# Design review of a minibinder for a bacterial RNA polymerase sigma factor 70 region 4 type 2 domain-containing protein

Target sequence: MTDWQGIVGRHSGLVWRTAYRLLGNEADAADCFQEAFVAALELSRRQRVRNWPGLLQQLSTRKALDALRDRSRRARRSGQPADWMAVPSRNPQPGQEAEAAELAAGLRQGLADLPHEQAEVFCLRYLNDLRYREIARLLGLKTSGVGVLLHRARQQLRQRLSSEKVRSDVEVSP

Starting binder sequence: MSEEEKAEELLKEQDEFLKEMVTYVLSEAEKKNKSLEEVRKELRPLKLLFRLMYEVDFYGFREEVKKEFEKLKKEFEEFKK

The predicted pose of the binder on its target:
Amino acid sequence: MTDWQGIVGRHSGLVWRTAYRLLGNEADAADCFQEAFVAALELSRRQRVRNWPGLLQQLSTRKALDALRDRSRRARRSGQPADWMAVPSRNPQPGQEAEAAELAAGLRQGLADLPHEQAEVFCLRYLNDLRYREIARLLGLKTSGVGVLLHRARQQLRQRLSSEKVRSDVEVSP
Amino acid sequence: MSEEEKAEELLKEQDEFLKEMVTYVLSEAEKKNKSLEEVRKELRPLKLLFRLMYEVDFYGFREEVKKEFEKLKKEFEEFKK
Repeated sequence: MTDWQGIVGRHSGLVWRTAYRLLGNEADAADCFQEAFVAALELSRRQRVRNWPGLLQQLSTRKALDALRDRSRRARRSGQPADWMAVPSRNPQPGQEAEAAELAAGLRQGLADLPHEQAEVFCLRYLNDLRYREIARLLGLKTSGVGVLLHRARQQLRQRLSSEKVRSDVEVSP
Repeated sequence: MSEEEKAEELLKEQDEFLKEMVTYVLSEAEKKNKSLEEVRKELRPLKLLFRLMYEVDFYGFREEVKKEFEKLKKEFEEFKK
């Protein structure tokens, strides 16, 4: 019998943070939070889960990326930028907030356009700080395969951000 | 209390309730072997409520929505028994 009180109590924070980082607003993050735990229920019925935090990081990442793709498809249909309305209004200050929002929108769009495995591995490595071996185990890949996917993801994101950037006129994070 | 601080406090309360509702729905689905369709049907009103609550940008927050939120919390606490 799966102890959902214990699982949600211990791990809801990482699910929320993953969703919020990728989606940028509370309403979408709350939807993603719920979808991640429904997916976890589904998987727990098929197999014994030995690594709850790892699984939940994977599921929340996957659900958030799905939501980004849906947002991107809707924005293309409407002609509006996908991510600008999702930028939190709380902070930062107006001038810095415009540049940060533009970088965040570019990254989210880049992630939405990546092949699923590349986007997933990128987020697990760089947003959730999982090691290659952990990512490989979660995804059923060899660690060398994780390295290849990360290389491809970085290459495609760099190319996309370079083509969108007006050279040294736009701040690039270190 | 500034409007920004009121908004932060409300978001924190909403986040805790989301956690509690998800916990309860999943625990009941486990105990009663509910289908995923049934689980999603039970969560749908929660999704709609939280979307409305998170997207309200009026300071003061409409009293009707707040009343429904508190009512749902009380009903949920009864179901936890």

Every structure here is computed, and every statement about binding comes from prediction rather than measurement.

Trial 1. The change p.Val39Ala shortens a residue in the binder's second helix that brushes target Val38 and Leu41. With it in place, predicted binding is far weaker than for the parent (the best design so far, here the starting binder). The variant cannot be placed reliably on the target. Valine may fill space beside these hydrophobic residues or brace the binder's own helices, and alanine is probably too small for either job.

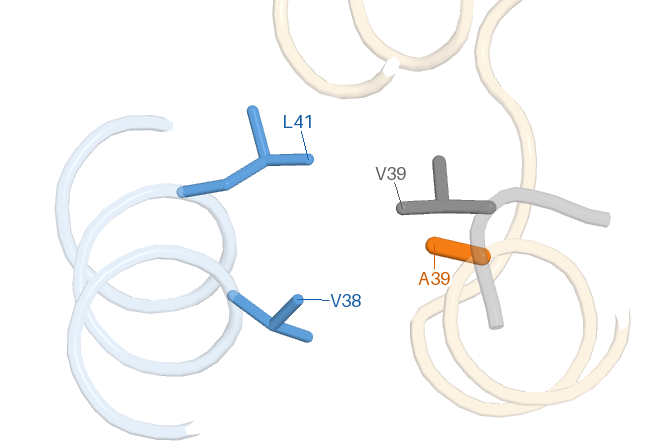
Binder change p.Val39Ala beside target Val38 and Leu41, with the old side chain gray, the new one orange and target residues blue. Only one of the repeated predictions is pictured each time, with dashes for its possible hydrogen bonds; the discussion ignores those that don't recur across predictions.

Trial 2. The change p.Ser35Met alters the loop between the binder's helices, where serine only grazes target Arg45. Modelled binding by this variant trails the parent's by a wide margin, and no dependable binding arrangement emerges. So faint a contact does not explain the loss. Serine just before a helix often caps it by hydrogen bonding to the backbone, which the methionine side chain cannot do, so the loop may lose its shape.

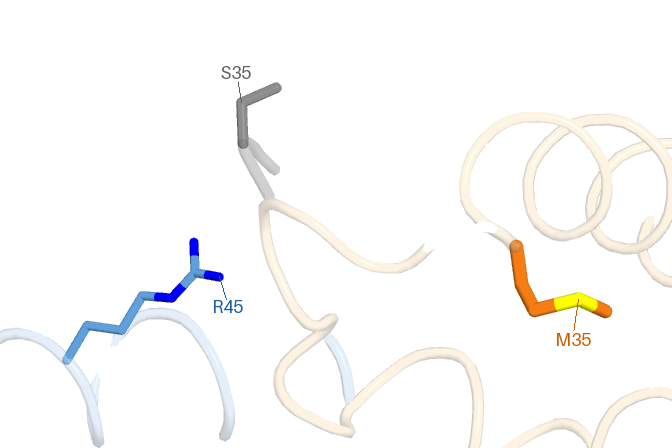
Binder change p.Ser35Met near target Arg45, with the variant laid onto the parent's pose.

Trial 3. The change p.Phe17Leu replaces a first-helix residue that has no lasting contact with the target. The predicted consequence is strengthened binding, and the variant becomes the parent. Leu17 makes no lasting contact either, but binder Met21 now meets target Gln34, binder Tyr54 meets target Trp16, and binder Glu30 gains a hydrogen bond to target Thr2. The benefit appears indirect: a smaller, helix-friendly side chain may let its neighbours settle against the target.

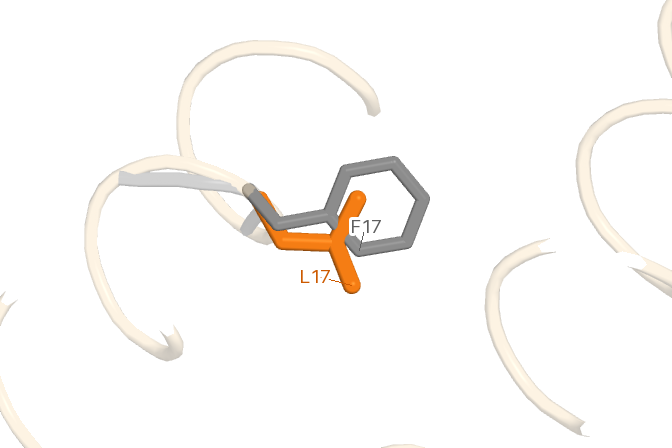
Binder change p.Phe17Leu, with no target residue near enough to draw.

Trial 4. The change p.Val22Thr puts a hydroxyl in place of a methyl on the first helix, where valine rests against target Phe33, Gln34 and Phe37. Binding drops in the model, and the parent stays. Thr22 keeps both phenylalanines but loses Gln34. Binder Leu26 and Glu30 pick up target Val38 and Leu41, respectively, while the recently gained Met21 and Tyr54 contacts disappear. Threonine is nearly valine's shape, so the likely cost is a polar group in an aromatic patch.

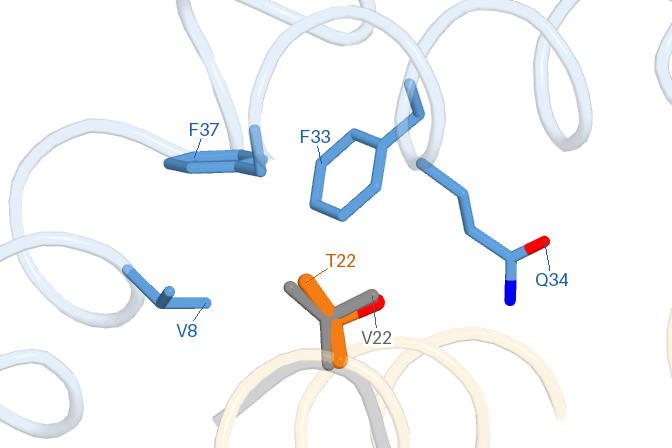
Binder change p.Val22Thr with target Val8, Phe33, Gln34 and Phe37.

Trial 5. The change p.Leu18Val shortens a first-helix side chain that lies against target Trp16, Ala30, Phe33 and Gln34. The variant is predicted to bind much less tightly than the parent and is set aside. Its position on the target is too uncertain to assign contacts. Valine is still hydrophobic, but it has less reach and suits a helix less well, and either could undermine this patch.

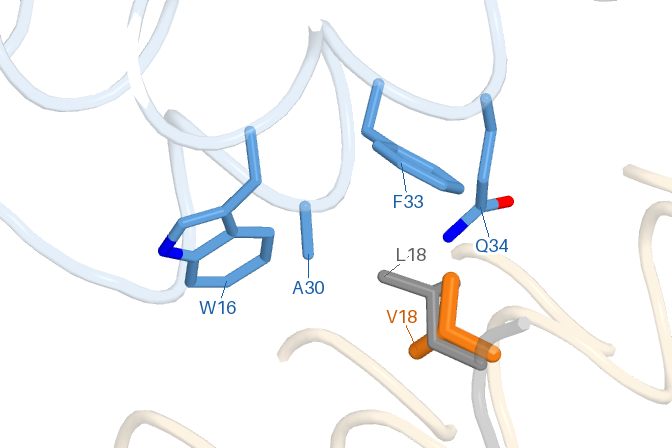
Binder change p.Leu18Val with target Trp16, Ala30, Phe33 and Gln34.

Trial 6. The change p.Glu30Tyr falls near the end of the first helix. Glutamate lies against target Met1 and Thr2 and hydrogen bonds to the Thr2 backbone and the Thr2 and Trp4 side chains. The change makes computed binding far weaker and is not kept. Tyr30 holds on to Met1, Thr2 and the backbone bond, and leans on Trp4 and Leu41, but the bonds to the target side chains are gone. Added aromatic surface apparently cannot replace a well-placed carboxylate.

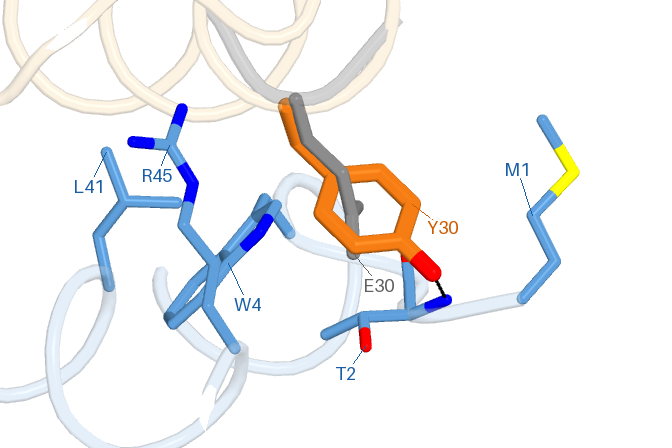
Binder change p.Glu30Tyr with target Met1, Thr2, Trp4, Leu41 and Arg45.

Trial 7. The change p.Glu4Ser sits near the binder's amino terminus, where glutamate has no persistent target partner. With serine in place, predicted binding is weaker than for the parent, which is retained. Ser4 finds no partner either, so contacts do not account for the result. Glutamate may stabilize the start of the helix or offer a loose attraction to target Arg90.

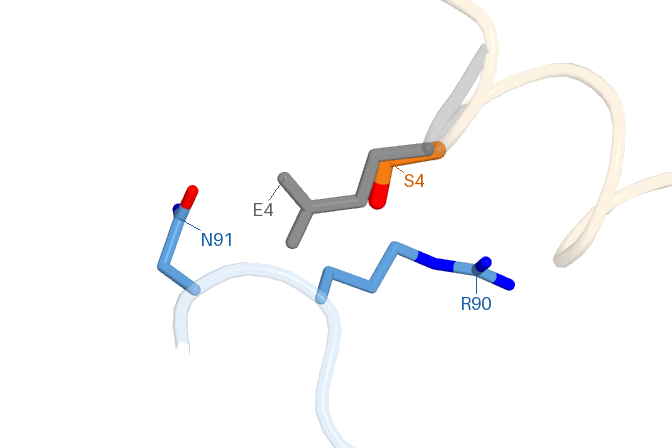
Binder change p.Glu4Ser with target Arg90 and Asn91.

Trial 8. The change p.Phe50Asp puts an acid on the second helix, where phenylalanine skims target Gln34. Modelled binding by the variant falls short of the parent's, and the change is dropped. Asp50 touches target Ala30 and hydrogen bonds to Gln34, but sits close to the like-charged target Asp31. Binder Lys47 gains contact with Asp31 and loses its salt bridge to target Glu35, while binder Leu18 and Met21 lose target Ala30 and Gln34, respectively. Charge repulsion plausibly outweighs the new bond.

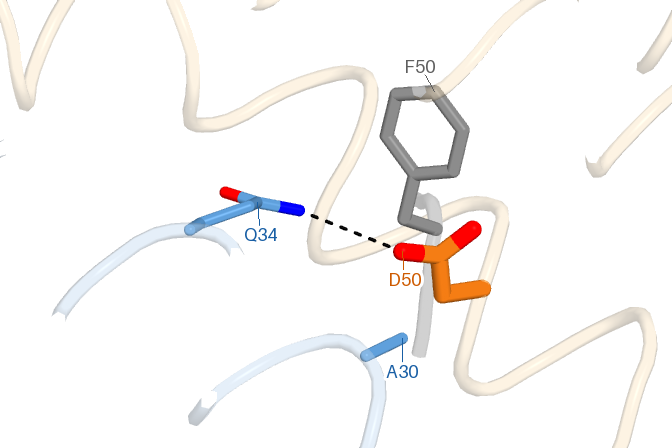
Binder change p.Phe50Asp with target Ala30 and Gln34.

Trial 9. The change p.Asp57Glu lengthens an acidic second-helix side chain that has no regular contact with the target. The predicted consequence is greatly strengthened binding, and this variant, which also carries Leu17, becomes the parent. Glu57 makes no regular contact itself, yet the binder shifts on the target. Binder Lys19, Val22 and Thr23 gain target Gly9, Val8 and Trp4, respectively, while binder Leu18 gives up Trp16, Ala30 and Gln34. Glutamate favors helices more than aspartate does and may help the binder adopt this seating, though the contacts do not establish the cause.

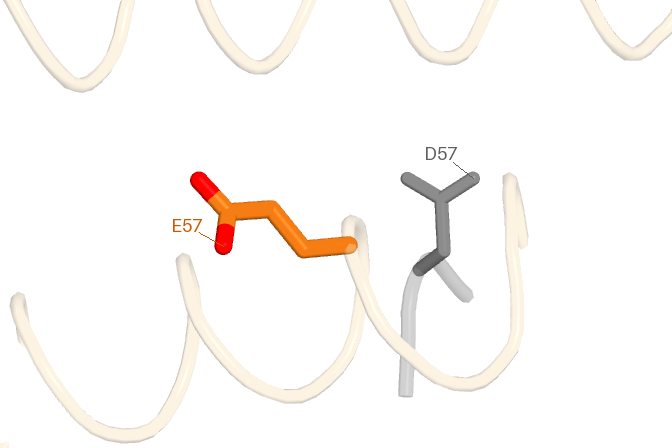
Binder change p.Asp57Glu, with the old binder laid onto the new pose and no target residue near enough to draw.

Trial 10. The change p.Lys34Leu removes a charge from the binder's loop, at a residue whose backbone hydrogen bonds to target Arg45. Binding holds steady in the model, so the parent stays. Leu34 makes the same bond. Because the main chain supplies it, the side chain probably matters little.

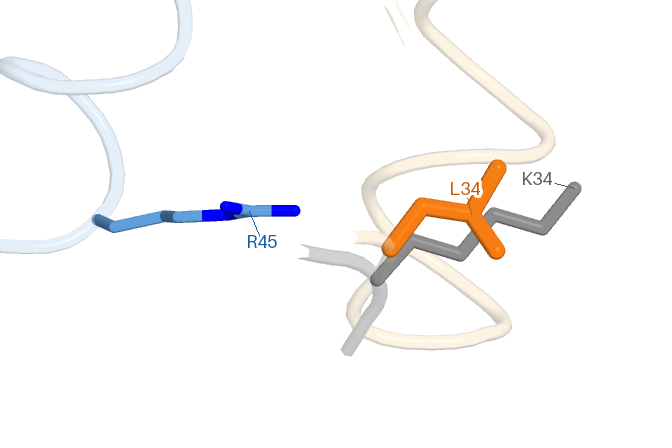
Binder change p.Lys34Leu with target Arg45.

Trial 11. The change p.Leu36Ala trims the start of the second helix, where leucine contacts target Val38 and Glu42. The variant is predicted to bind about as tightly as the parent and is not carried forward. Ala36 keeps Glu42 and loses Val38. That hydrophobic contact seems dispensable, perhaps because it lies at the rim of the interface.

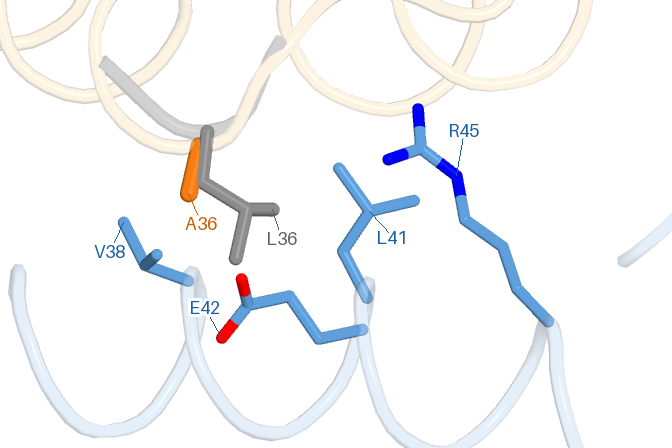
Binder change p.Leu36Ala with target Val38, Leu41, Glu42 and Arg45.

Trial 12. The change p.Leu26Gln brings an amide to the first helix, where leucine nestles among target Trp4, Phe37 and Leu41. It makes computed binding far weaker, and the parent stands. The model no longer settles on a credible complex. These neighbours are largely nonpolar, so glutamine would probably give up water without finding enough hydrogen-bond partners in return.

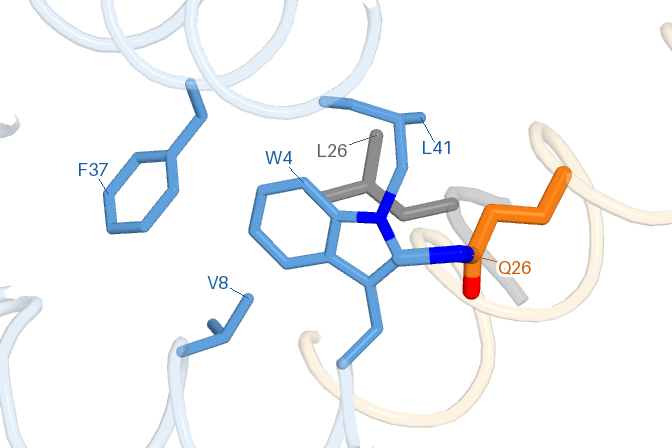
Binder change p.Leu26Gln with target Trp4, Val8, Phe37 and Leu41.

Trial 13. The change p.Leu43Phe enlarges a second-helix residue in marginal contact with target Gln34 and Val38. With it in place, predicted binding is about the same as for the parent, which is kept. Phe43 sits firmly against target Gln34, Phe37 and Val38, but binder Leu46 loses target Phe33. The ring seems to fit, with its gain offset by the loss nearby.

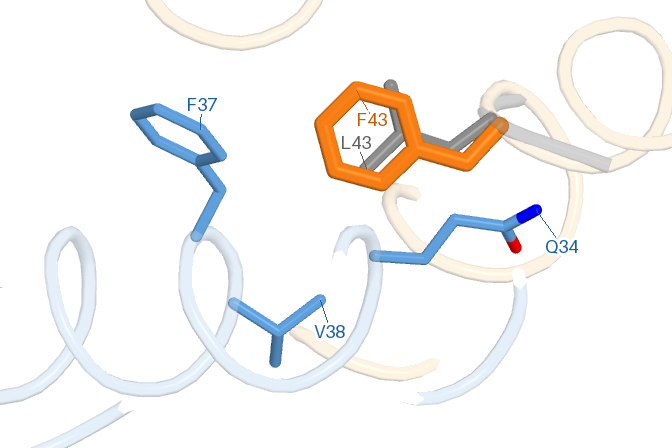
Binder change p.Leu43Phe with target Gln34, Phe37 and Val38.

Trial 14. The change p.Lys19Leu replaces a first-helix lysine that lies along target Val8 and Gly9. Modelled binding by the variant resembles the parent's, and the lysine stays. Leu19 keeps Val8 but not Gly9. Lysine probably contributes through its hydrocarbon stem rather than its charge, so leucine can stand in for it.

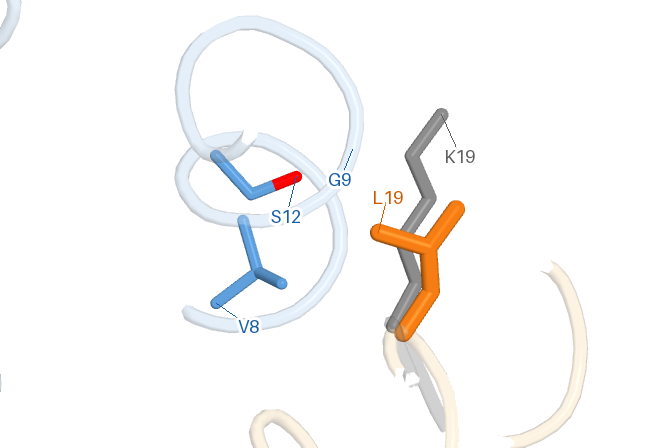
Binder change p.Lys19Leu with target Val8, Gly9 and Ser12.

Trial 15. The change p.Phe50Asn alters a second-helix ring that, since the binder shifted, rests on target Trp16, Ala30 and Phe33. The predicted consequence is preserved binding, and the parent is retained. Asn50 keeps Trp16 and Ala30, but both it and binder Val22 lose target Phe33. The ring appears unnecessary. Taken with trial 8, this suggests that aspartate's drawback is charge rather than size or polarity, although the two trials have different parents and poses.

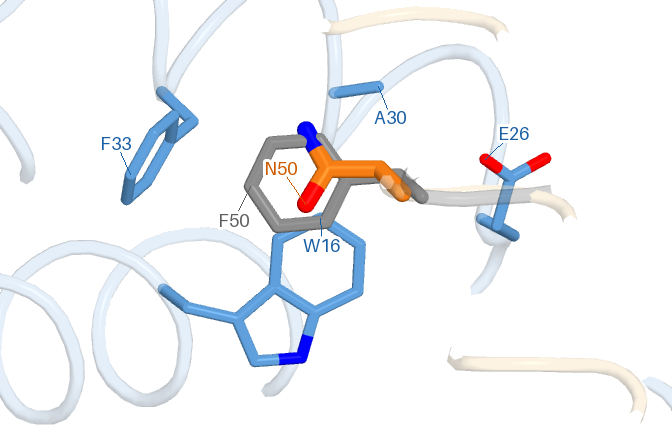
Binder change p.Phe50Asn with target Trp16, Glu26, Ala30 and Phe33.

The best design overall is p.Phe17Leu + p.Asp57Glu, from trial 9. It is predicted to bind far better than the starting binder, and its interface is modelled with confidence.

Final binder sequence: MSEEEKAEELLKEQDELLKEMVTYVLSEAEKKNKSLEEVRKELRPLKLLFRLMYEVEFYGFREEVKKEFEKLKKEFEEFKK

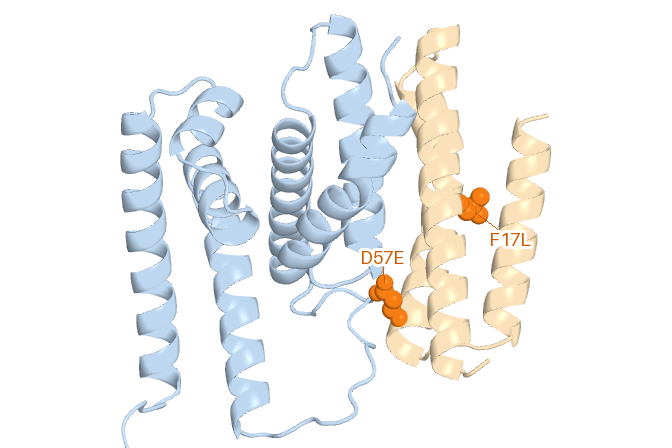
The whole final complex, with the target pale blue, the binder pale orange and the changed side chains, Leu17 and Glu57, as orange spheres.

For this target, the predictions favor a hydrophobic helical face laid over target Trp4, Val8, Phe33, Phe37 and Leu41. Binder Leu18, Val22 and Leu26 supply it, with Val39 alongside. They favor leucine's reach at 18, nonpolar side chains at 22 and 26, and valine over alanine at 39. The trials at 18, 22 and 39 all precede the shift in pose.

Around that face, the predictions favor a carboxylate at binder position 30 for hydrogen bonds to target Thr2 and Trp4, and serine at 35, probably to shape the loop. The backbones of binder Ala29 and Lys34 bond to target Arg45. Binder Arg40 and Lys47 form salt bridges with target Glu35 and Asp31, respectively, though neither is tested by a change. Binder positions 19, 34, 36 and 43 tolerate the replacements tried, and 50 tolerates a neutral amide.

The models disfavor polar groups at binder 22 and 26, shorter side chains at 18 and 39, tyrosine at 30, methionine at 35 and an acid near target Asp31. They also reward attention to residues with no lasting target contact: Glu4 is worth keeping, and both predicted gains, Leu17 and Glu57, come from such positions.